Engineer: A phenylalanine stands out from a helix at the site on our target, the flagellar protein FliS, with small alanines and threonines along the same face.

The target sequence is: MSSSTTYRTSMFDGPAAMDWLAPGWRALRLYGKRARQAIEAGDGPTKIDMIMRAQTLLGTMSGIAQSGEEAQLGAALQTIYTALMFCLLRANAQNNAAALEDYDRALAQLDRDMRSNLPTQDAA

The starting design, a 67-residue minibinder with three helices, is: MGLFEYVLNILRESKEEAEKTMPDDVRDKAVSILQKAIEFTERLLKEFGVKPDQDFSVYLRKLKERR

In silico complex, binder last:
Amino acid sequence: MSSSTTYRTSMFDGPAAMDWLAPGWRALRLYGKRARQAIEAGDGPTKIDMIMRAQTLLGTMSGIAQSGEEAQLGAALQTIYTALMFCLLRANAQNNAAALEDYDRALAQLDRDMRSNLPTQDAA
Amino acid sequence: MGLFEYVLNILRESKEEAEKTMPDDVRDKAVSILQKAIEFTERLLKEFGVKPDQDFSVYLRKLKERR
Repeated sequence: MSSSTTYRTSMFDGPAAMDWLAPGWRALRLYGKRARQAIEAGDGPTKIDMIMRAQTLLGTMSGIAQSGEEAQLGAALQTIYTALMFCLLRANAQNNAAALEDYDRALAQLDRDMRSNLPTQDAA
Repeated sequence: MGLFEYVLNILRESKEEAEKTMPDDVRDKAVSILQKAIEFTERLLKEFGVKPDQDFSVYLRKLKERR
């Protein structure tokens, strides 16, 4: 059994990149929306839990971006993820729902722009 | 608003907040990280000839052209 060569998903190599990255971005958005709802409801424990999950996932995705074969794409993603990390820190420290709206809008824009740049692949 | 403009706004706002509100023992490190991220983002855009208000897809397209 031949060893798997190191496979690095490239944003320019088609839908495999979106199969890996898009679920991560979607989970980040879900955690952020739940954290915002928790802030609005005064539910501190849920806020902290959701933000901690988002921060953990961001760390993982930042590491993937740093390790990717596309160094300049990875650098851009790390910059975006750094901004998102600070949105989460501000939301948590200040119960700042607006910071979570900025967070969600940035993730939505990243997803849209990445999808518009990649070839569409019909799984059917 | 383009994604990089949005990112730069978030980073600059976060830096201002850190300068005003963070305790002394973490403030300088947080401000330094944020300032370096801002400068790196600006350098990245300049290198590829992309303005912050352009879509992220413009950056991705220019990156693909250099491959």

Analyst: All the structures and binding outcomes here come from computation, not measurement. Each mutant is built on the best design so far and compared with it. Mutated residues always belong to the binder, and their contact partners to the target.

Engineer: Leu60 in helix 3 rests on the target's Met114 and Asn117, and Leu63 on Gln72 and Leu73. What happens with leucine 60 to tyrosine and leucine 63 to tryptophan?

Analyst: Predicted affinity is lower, so the starting design stays. The mutant cannot be placed reliably on the target. The rings may be too bulky, though neither is tested alone.

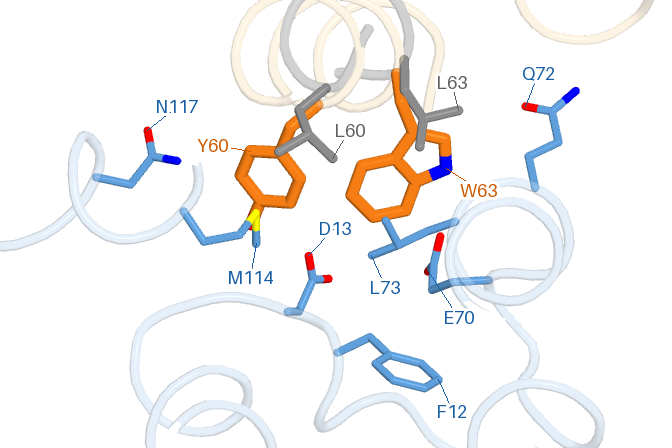
Leucine 60 to tyrosine and leucine 63 to tryptophan, with old side chains gray, new ones orange, and target residues, including Gln72, Leu73, Met114 and Asn117, blue. Here and below, any dashes link polar atoms that lie close in one sampled model; the text follows the consensus of the predictions, so the two can differ.

Engineer: And isoleucine 10 to tyrosine with arginine 67 to tryptophan? Ile10 in helix 1 touches Ala83, Cys87 and Asp102, while the terminal Arg67 has no regular partner.

Analyst: That mutant has far lower predicted affinity, and no dependable bound arrangement emerges. Burying tyrosine's hydroxyl could be costly, but the tryptophan may also contribute.

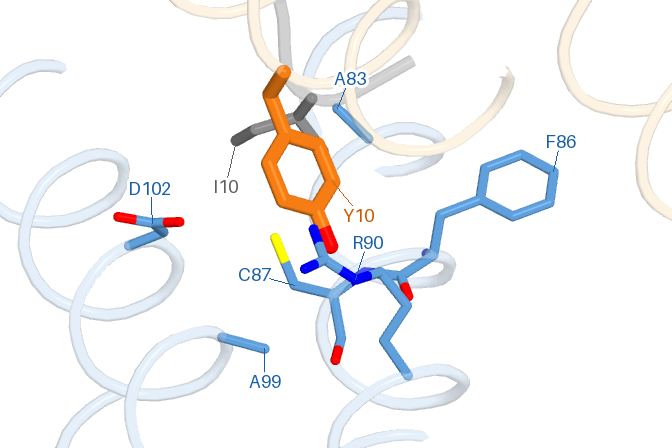
Isoleucine 10 to tyrosine, beside target Ala83, Cys87 and Asp102.

Engineer: Tyr6 in helix 1 hydrogen-bonds to Asp102 and lies against it, Arg105 and Ala106. What about tyrosine 6 to leucine?

Analyst: Predicted affinity is far higher, making this the best design so far. Leucine gives up the hydrogen bond but still meets Arg105 and Ala106. Elsewhere, binder Ala30 reaches the target's prominent Phe86, and binder Lys64 bonds to the Asn117 backbone. A compact nonpolar side chain probably lets the helices settle better, outweighing a hydrogen bond that must compete with water.

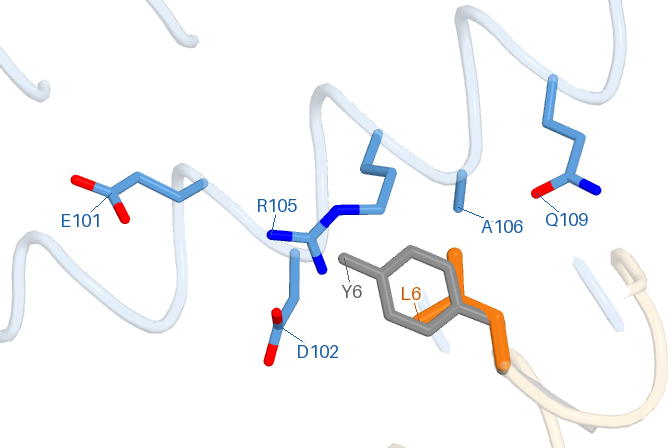
Tyrosine 6 to leucine, facing target Asp102, Arg105 and Ala106.

Engineer: How about isoleucine 33 to glutamate with arginine 61 to threonine? Ile33 in helix 2 leans on Phe86, and Arg61 in helix 3 grazes Asn117.

Analyst: Predicted affinity is about the same, and neither mutation is kept. Both new residues lack a lasting contact, and binder Ala30 leaves Phe86, while binder Phe40 gains Thr79. Position 33's contact appears dispensable.

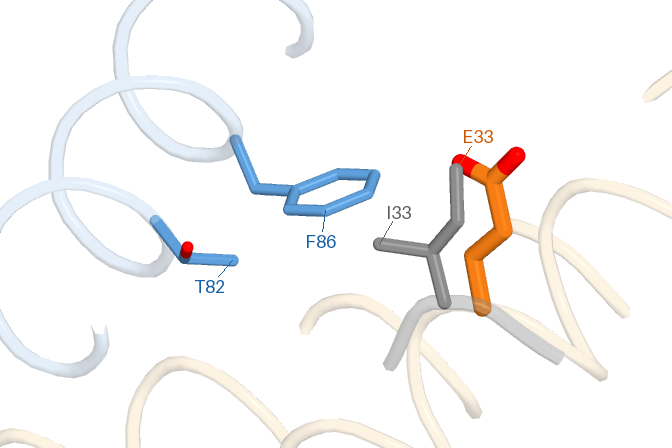
Isoleucine 33 to glutamate, with target Thr82 and Phe86.

Engineer: Ala37 in helix 2 only brushes Thr79 and Thr82, and Arg67 remains unpaired. What do alanine 37 to tyrosine and arginine 67 to asparagine do?

Analyst: They leave predicted affinity essentially unchanged and are not carried forward. Tyr37 lies across both threonines and Asn67 hydrogen-bonds to Glu70, but binder Ala30 loses Phe86. The gains and losses may cancel.

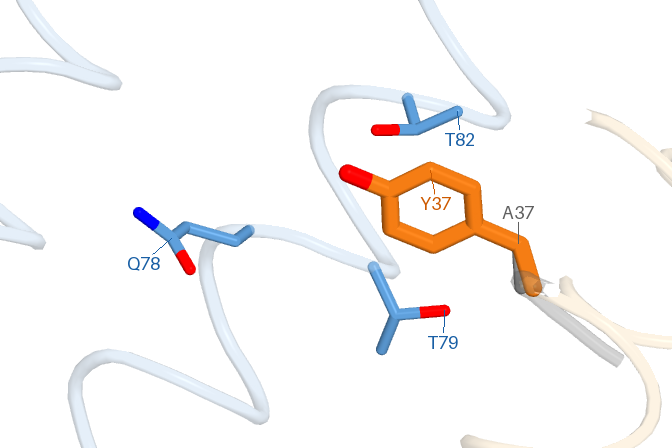
Alanine 37 to tyrosine, near target Gln78, Thr79 and Thr82.

Engineer: Take isoleucine 33 to arginine with tyrosine 59 to phenylalanine. Ile33 touches Phe86, while Tyr59 in helix 3 sits on Ala76 and hydrogen-bonds to the Gln72 backbone.

Analyst: The pair gives higher predicted affinity and becomes the best design so far. Arg33 still touches Phe86, and Phe59 keeps Ala76 without the hydrogen bond. Arginine can lie favorably against an aromatic ring, and phenylalanine is easier to bury than tyrosine, so either could explain the gain.

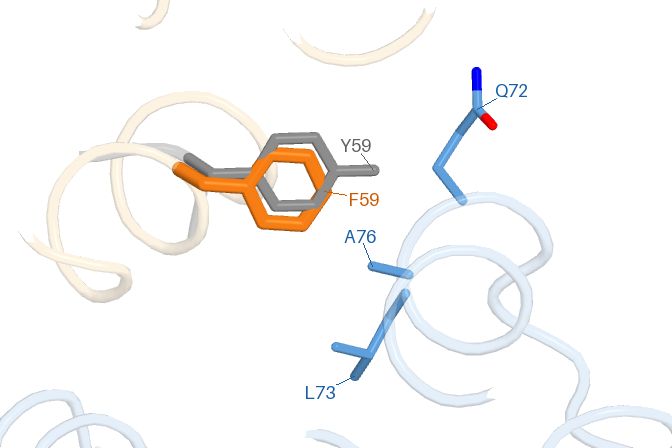
Tyrosine 59 to phenylalanine, beside target Gln72, Leu73 and Ala76.

Engineer: In helix 1, Phe4 just reaches Ala76, and Val7 nestles against Ile80 and Ala83. What of phenylalanine 4 to histidine with valine 7 to phenylalanine?

Analyst: Predicted affinity comes out far lower, with no trustworthy model of the complex. A ring probably overfills valine's space, although the more polar histidine may share the blame.

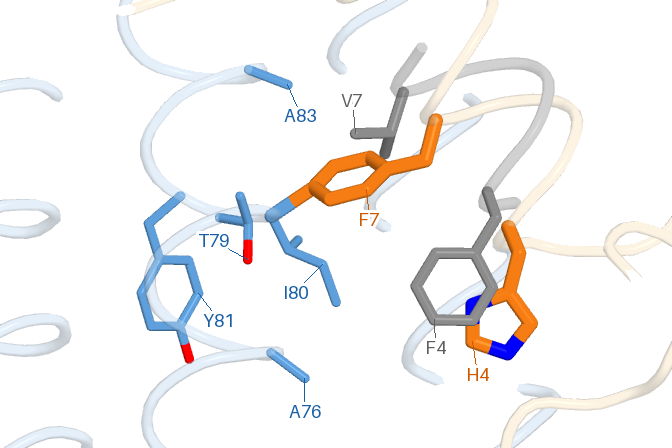
Valine 7 to phenylalanine and phenylalanine 4 to histidine, with target Ala76, Ile80 and Ala83.

Engineer: And serine 14 to tryptophan with leucine 63 to tyrosine? Ser14 in helix 1 touches Phe86 and hydrogen-bonds to Arg90, while Leu63 meets Glu70, Gln72 and Leu73.

Analyst: This mutant's predicted affinity is far lower. Trp14 presses on Phe86 and Arg90 without the hydrogen bond, Tyr63 loses Glu70, and binder Leu11 trades Thr82 for Phe86. Extra bulk at either position may disturb the fit.

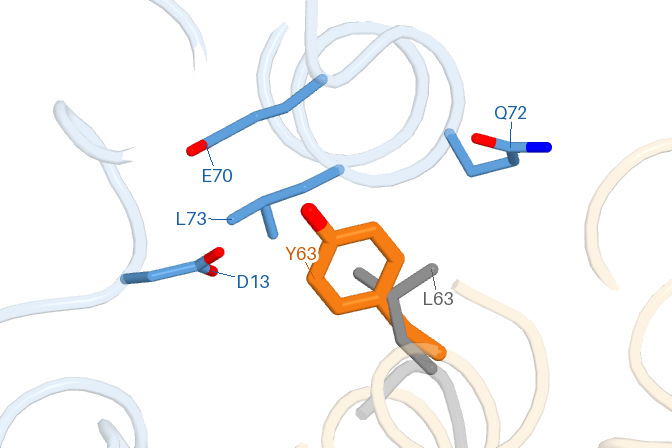
Leucine 63 to tyrosine, near target Glu70, Gln72 and Leu73.

Engineer: Leu6 now contacts Asp102, Arg105 and Ala106, and Arg33 contacts Phe86. What follows from leucine 6 to aspartate and arginine 33 to glutamine?

Analyst: Lower predicted affinity. Asp6 forms a salt bridge with Arg105 but loses leucine's packing, and Gln33 leaves Phe86. Since losing that contact is tolerated in the Glu33 mutant, aspartate is the likelier cause, perhaps because it brings negative charge near the target's Asp102.

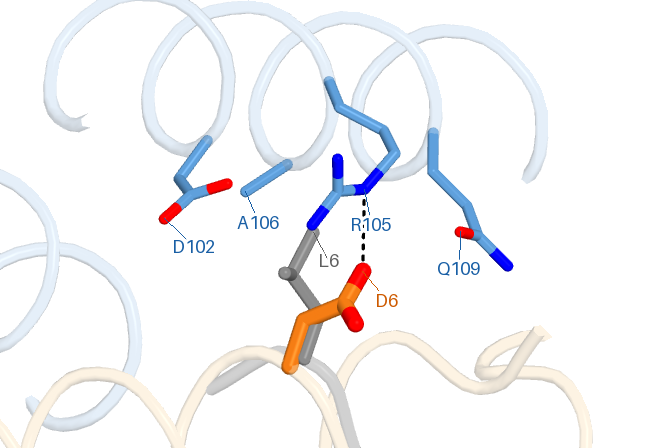
Leucine 6 to aspartate, facing target Asp102, Arg105 and Ala106.

Engineer: What about valine 7 to arginine alone, where the valine meets Ile80 and Ala83?

Analyst: Predicted affinity is far lower, and the binder's placement becomes uncertain. A long, charged side chain presumably cannot fit this tight nonpolar spot. Together with the Phe7 mutant, that suggests a size limit.

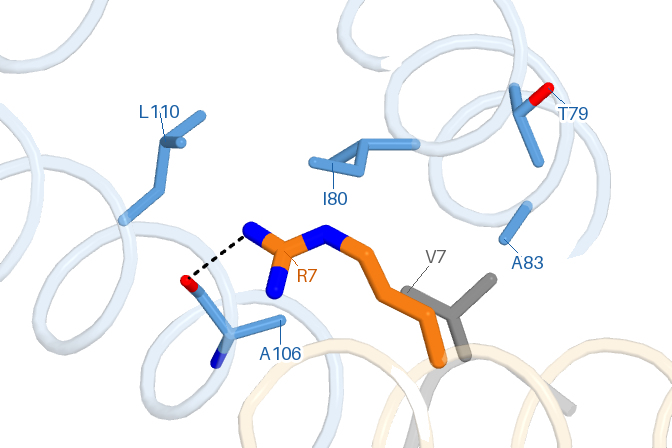
Valine 7 to arginine, among target Thr79, Ile80 and Ala83.

Engineer: Leu11 in helix 1 covers Thr82 and Ala83, and Leu34 in helix 2 touches Phe86. How do leucine 11 to tyrosine and leucine 34 to tryptophan fare?

Analyst: Together they give far lower predicted affinity. Yet Tyr11 keeps both partners and adds Thr79, hydrogen-bonding to its backbone, and Trp34 stays on Phe86. Binder Leu63 loses Gln72, but the contacts do not explain so large a drop.

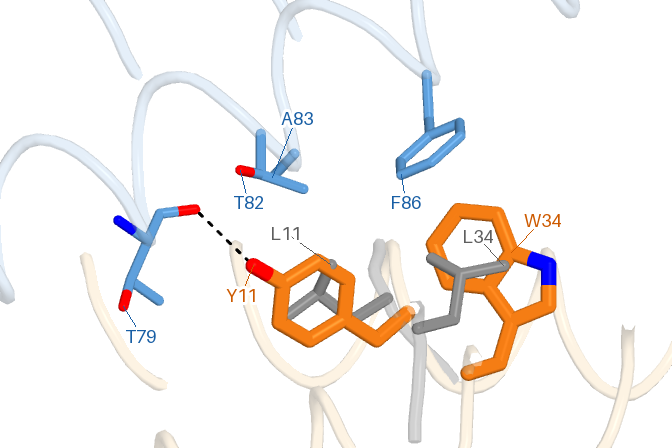
Leucine 11 to tyrosine and leucine 34 to tryptophan, with target Thr79, Thr82, Ala83 and Phe86.

Engineer: Lys64 in helix 3 hydrogen-bonds to the Asn117 backbone. What does lysine 64 to arginine do?

Analyst: Predicted affinity hardly moves, so lysine stays. Arginine makes the same bond, suggesting that either long, positive side chain serves.

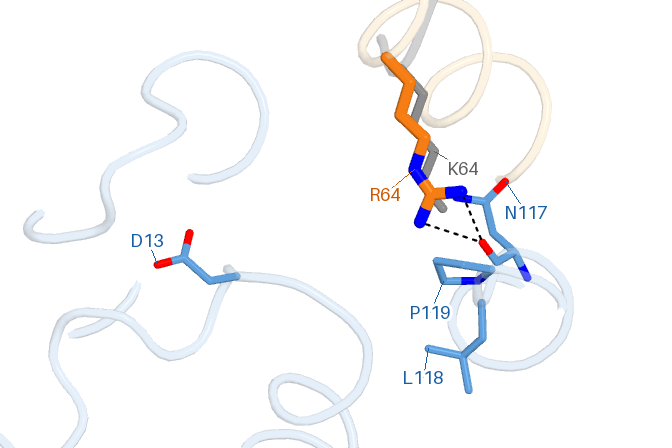
Lysine 64 to arginine, near target Asn117, Leu118 and Pro119.

Engineer: Consider isoleucine 10 to phenylalanine with phenylalanine 48 to tyrosine. Ile10 meets Ala83, Cys87 and Asp102, and Phe48 in helix 2 rests on Gln72.

Analyst: Predicted affinity stays about level, and the pair is set aside. Phe10 adds Leu84 and Ala106, and Tyr48 keeps Gln72. Binder Ser57 gains hydrogen bonds to Asp113 and Asn117, while binder Leu3 and Leu11 lose some packing. Position 10 evidently has room for a ring, so the Tyr10 mutant's trouble more likely lies in its hydroxyl or the accompanying Trp67.

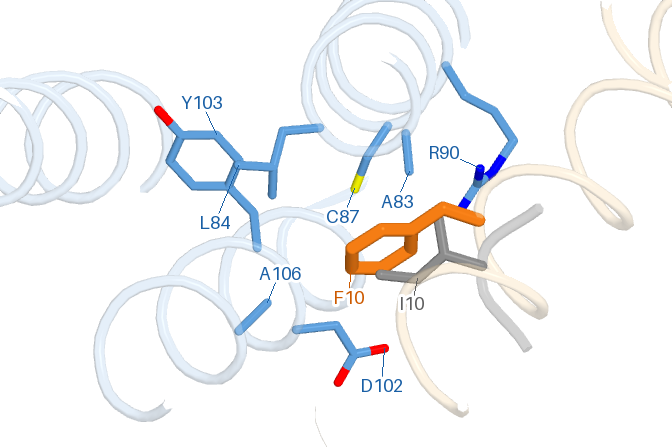
Isoleucine 10 to phenylalanine, among target Ala83, Leu84, Cys87, Asp102 and Ala106.

Engineer: And aspartate 25 to glycine with aspartate 53 to glutamate? Both sit in loops without a regular target partner.

Analyst: There is no real change in predicted affinity, and both aspartates stay. The replacements do not engage the target either, which probably explains it.

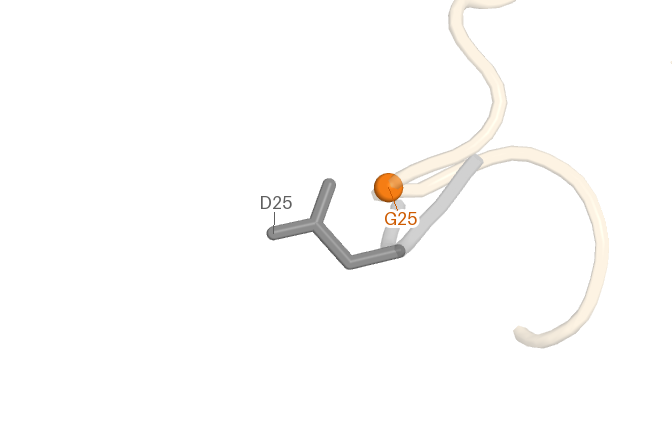
Aspartate 25 to glycine, with no target residue near enough to show.

Engineer: Glu17 in helix 1 lies against Arg90, forms a salt bridge with it and hydrogen-bonds to Gln94. Ala37 skims Thr79 and Thr82. What about glutamate 17 to lysine with alanine 37 to proline?

Analyst: Here predicted affinity is lower. Lys17 loses Arg90 and scarcely reaches Gln94, while Pro37 touches the threonines as lightly as alanine. Reversing the charge near arginine and putting proline in a helix are both plausible costs, which this mutant cannot separate.

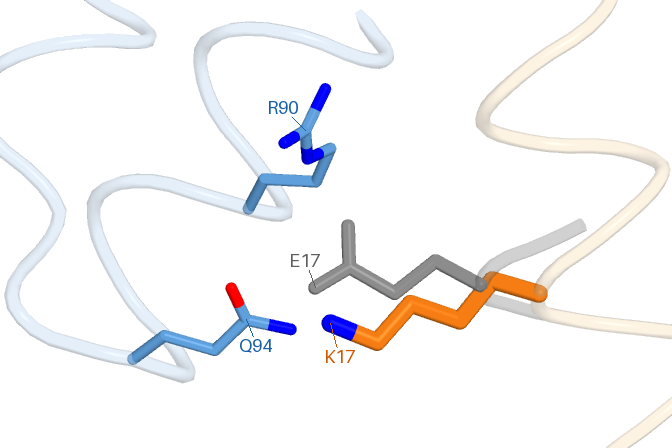
Glutamate 17 to lysine, beside target Arg90 and Gln94.

Engineer: How about methionine 1 to glutamine with phenylalanine 40 to threonine? The terminal Met1 hydrogen-bonds through its backbone to Gln109, and Phe40 in helix 2 lies on Ala75.

Analyst: Predicted affinity is higher, and this becomes the best design so far. Gln1 keeps the backbone bond, and Thr40 meets Thr79. Binder Ala37 now sits against Thr79 and Thr82, and binder Thr41 hydrogen-bonds to Thr79, though binder Val7 loses Ala83. Removing the ring may let helix 2 come closer, but neither mutation is isolated.

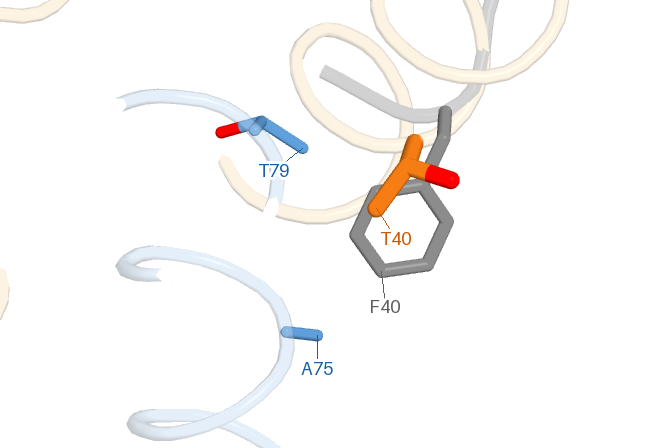
Phenylalanine 40 to threonine, near target Ala75 and Thr79.

Engineer: Phe59 sits on Ala76. What happens with phenylalanine 59 to aspartate?

Analyst: The result is far lower predicted affinity. Asp59 finds no lasting partner, binder Ala37 slips off Thr79, and hydrogen bonds from binder Thr41 to Thr79 and binder Arg43 to Gln72 disappear. Tyrosine and phenylalanine both cover Ala76, a job that probably does not suit a short, charged side chain.

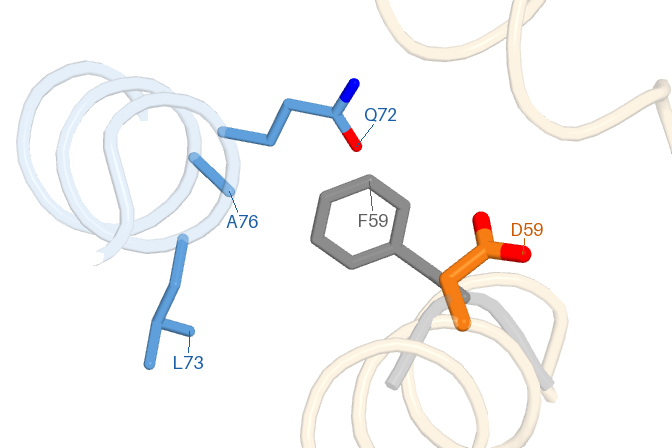
Phenylalanine 59 to aspartate, with target Gln72, Leu73 and Ala76.

Engineer: Which design is best overall?

Analyst: The one combining methionine 1 to glutamine, tyrosine 6 to leucine, isoleucine 33 to arginine, phenylalanine 40 to threonine and tyrosine 59 to phenylalanine. Its predicted affinity is far higher than the starting design's, and its interface is modelled with confidence.

Its sequence is: QGLFELVLNILRESKEEAEKTMPDDVRDKAVSRLQKAIETTERLLKEFGVKPDQDFSVFLRKLKERR

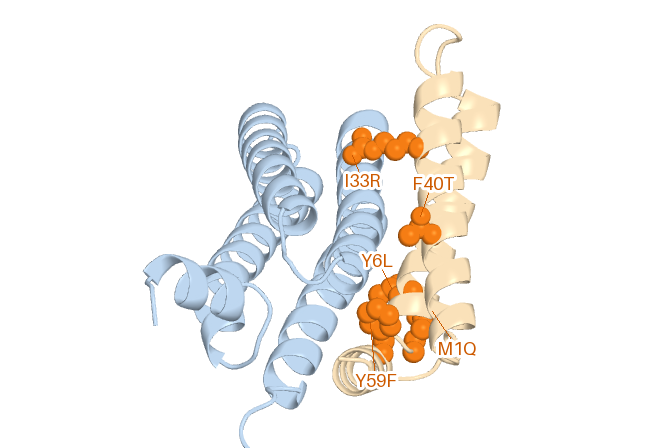
The whole final complex, with the target pale blue, the binder pale orange and side chains that differ from the start as orange spheres.

Engineer: So what does this target want from a binder?

Analyst: The predictions favor closely fitted nonpolar side chains. On binder helix 1, Leu3, Leu6, Val7, Ile10 and Leu11 cover the target surface around Ile80, Ala83 and Ala106, with the clearest evidence for leucine at 6 and a small, uncharged residue at 7. On helix 3, binder Phe56, Phe59, Leu60 and Leu63 cover target Leu73, Ala76, Leu110 and Met114, although position 56, like position 3, is never varied.

The target's Phe86 is flanked by the binder's modestly sized Ser14, Ala30 and Leu34, and its Thr79 by the binder's small Ala37, Thr40 and Thr41. At the edge, binder Glu13 and Glu17 supply negative charge for target Arg90.

The predictions also favor avoiding arginine at 7, aspartate at 59 and probably aspartate at 6. Less certainly, because those mutations come in pairs, they count against large rings at 7, 11, 14, 34, 60 and 63, tyrosine at 10, lysine at 17 and proline at 37. Overall they favor a side chain that fits its space over one that merely adds a hydrogen bond or salt bridge.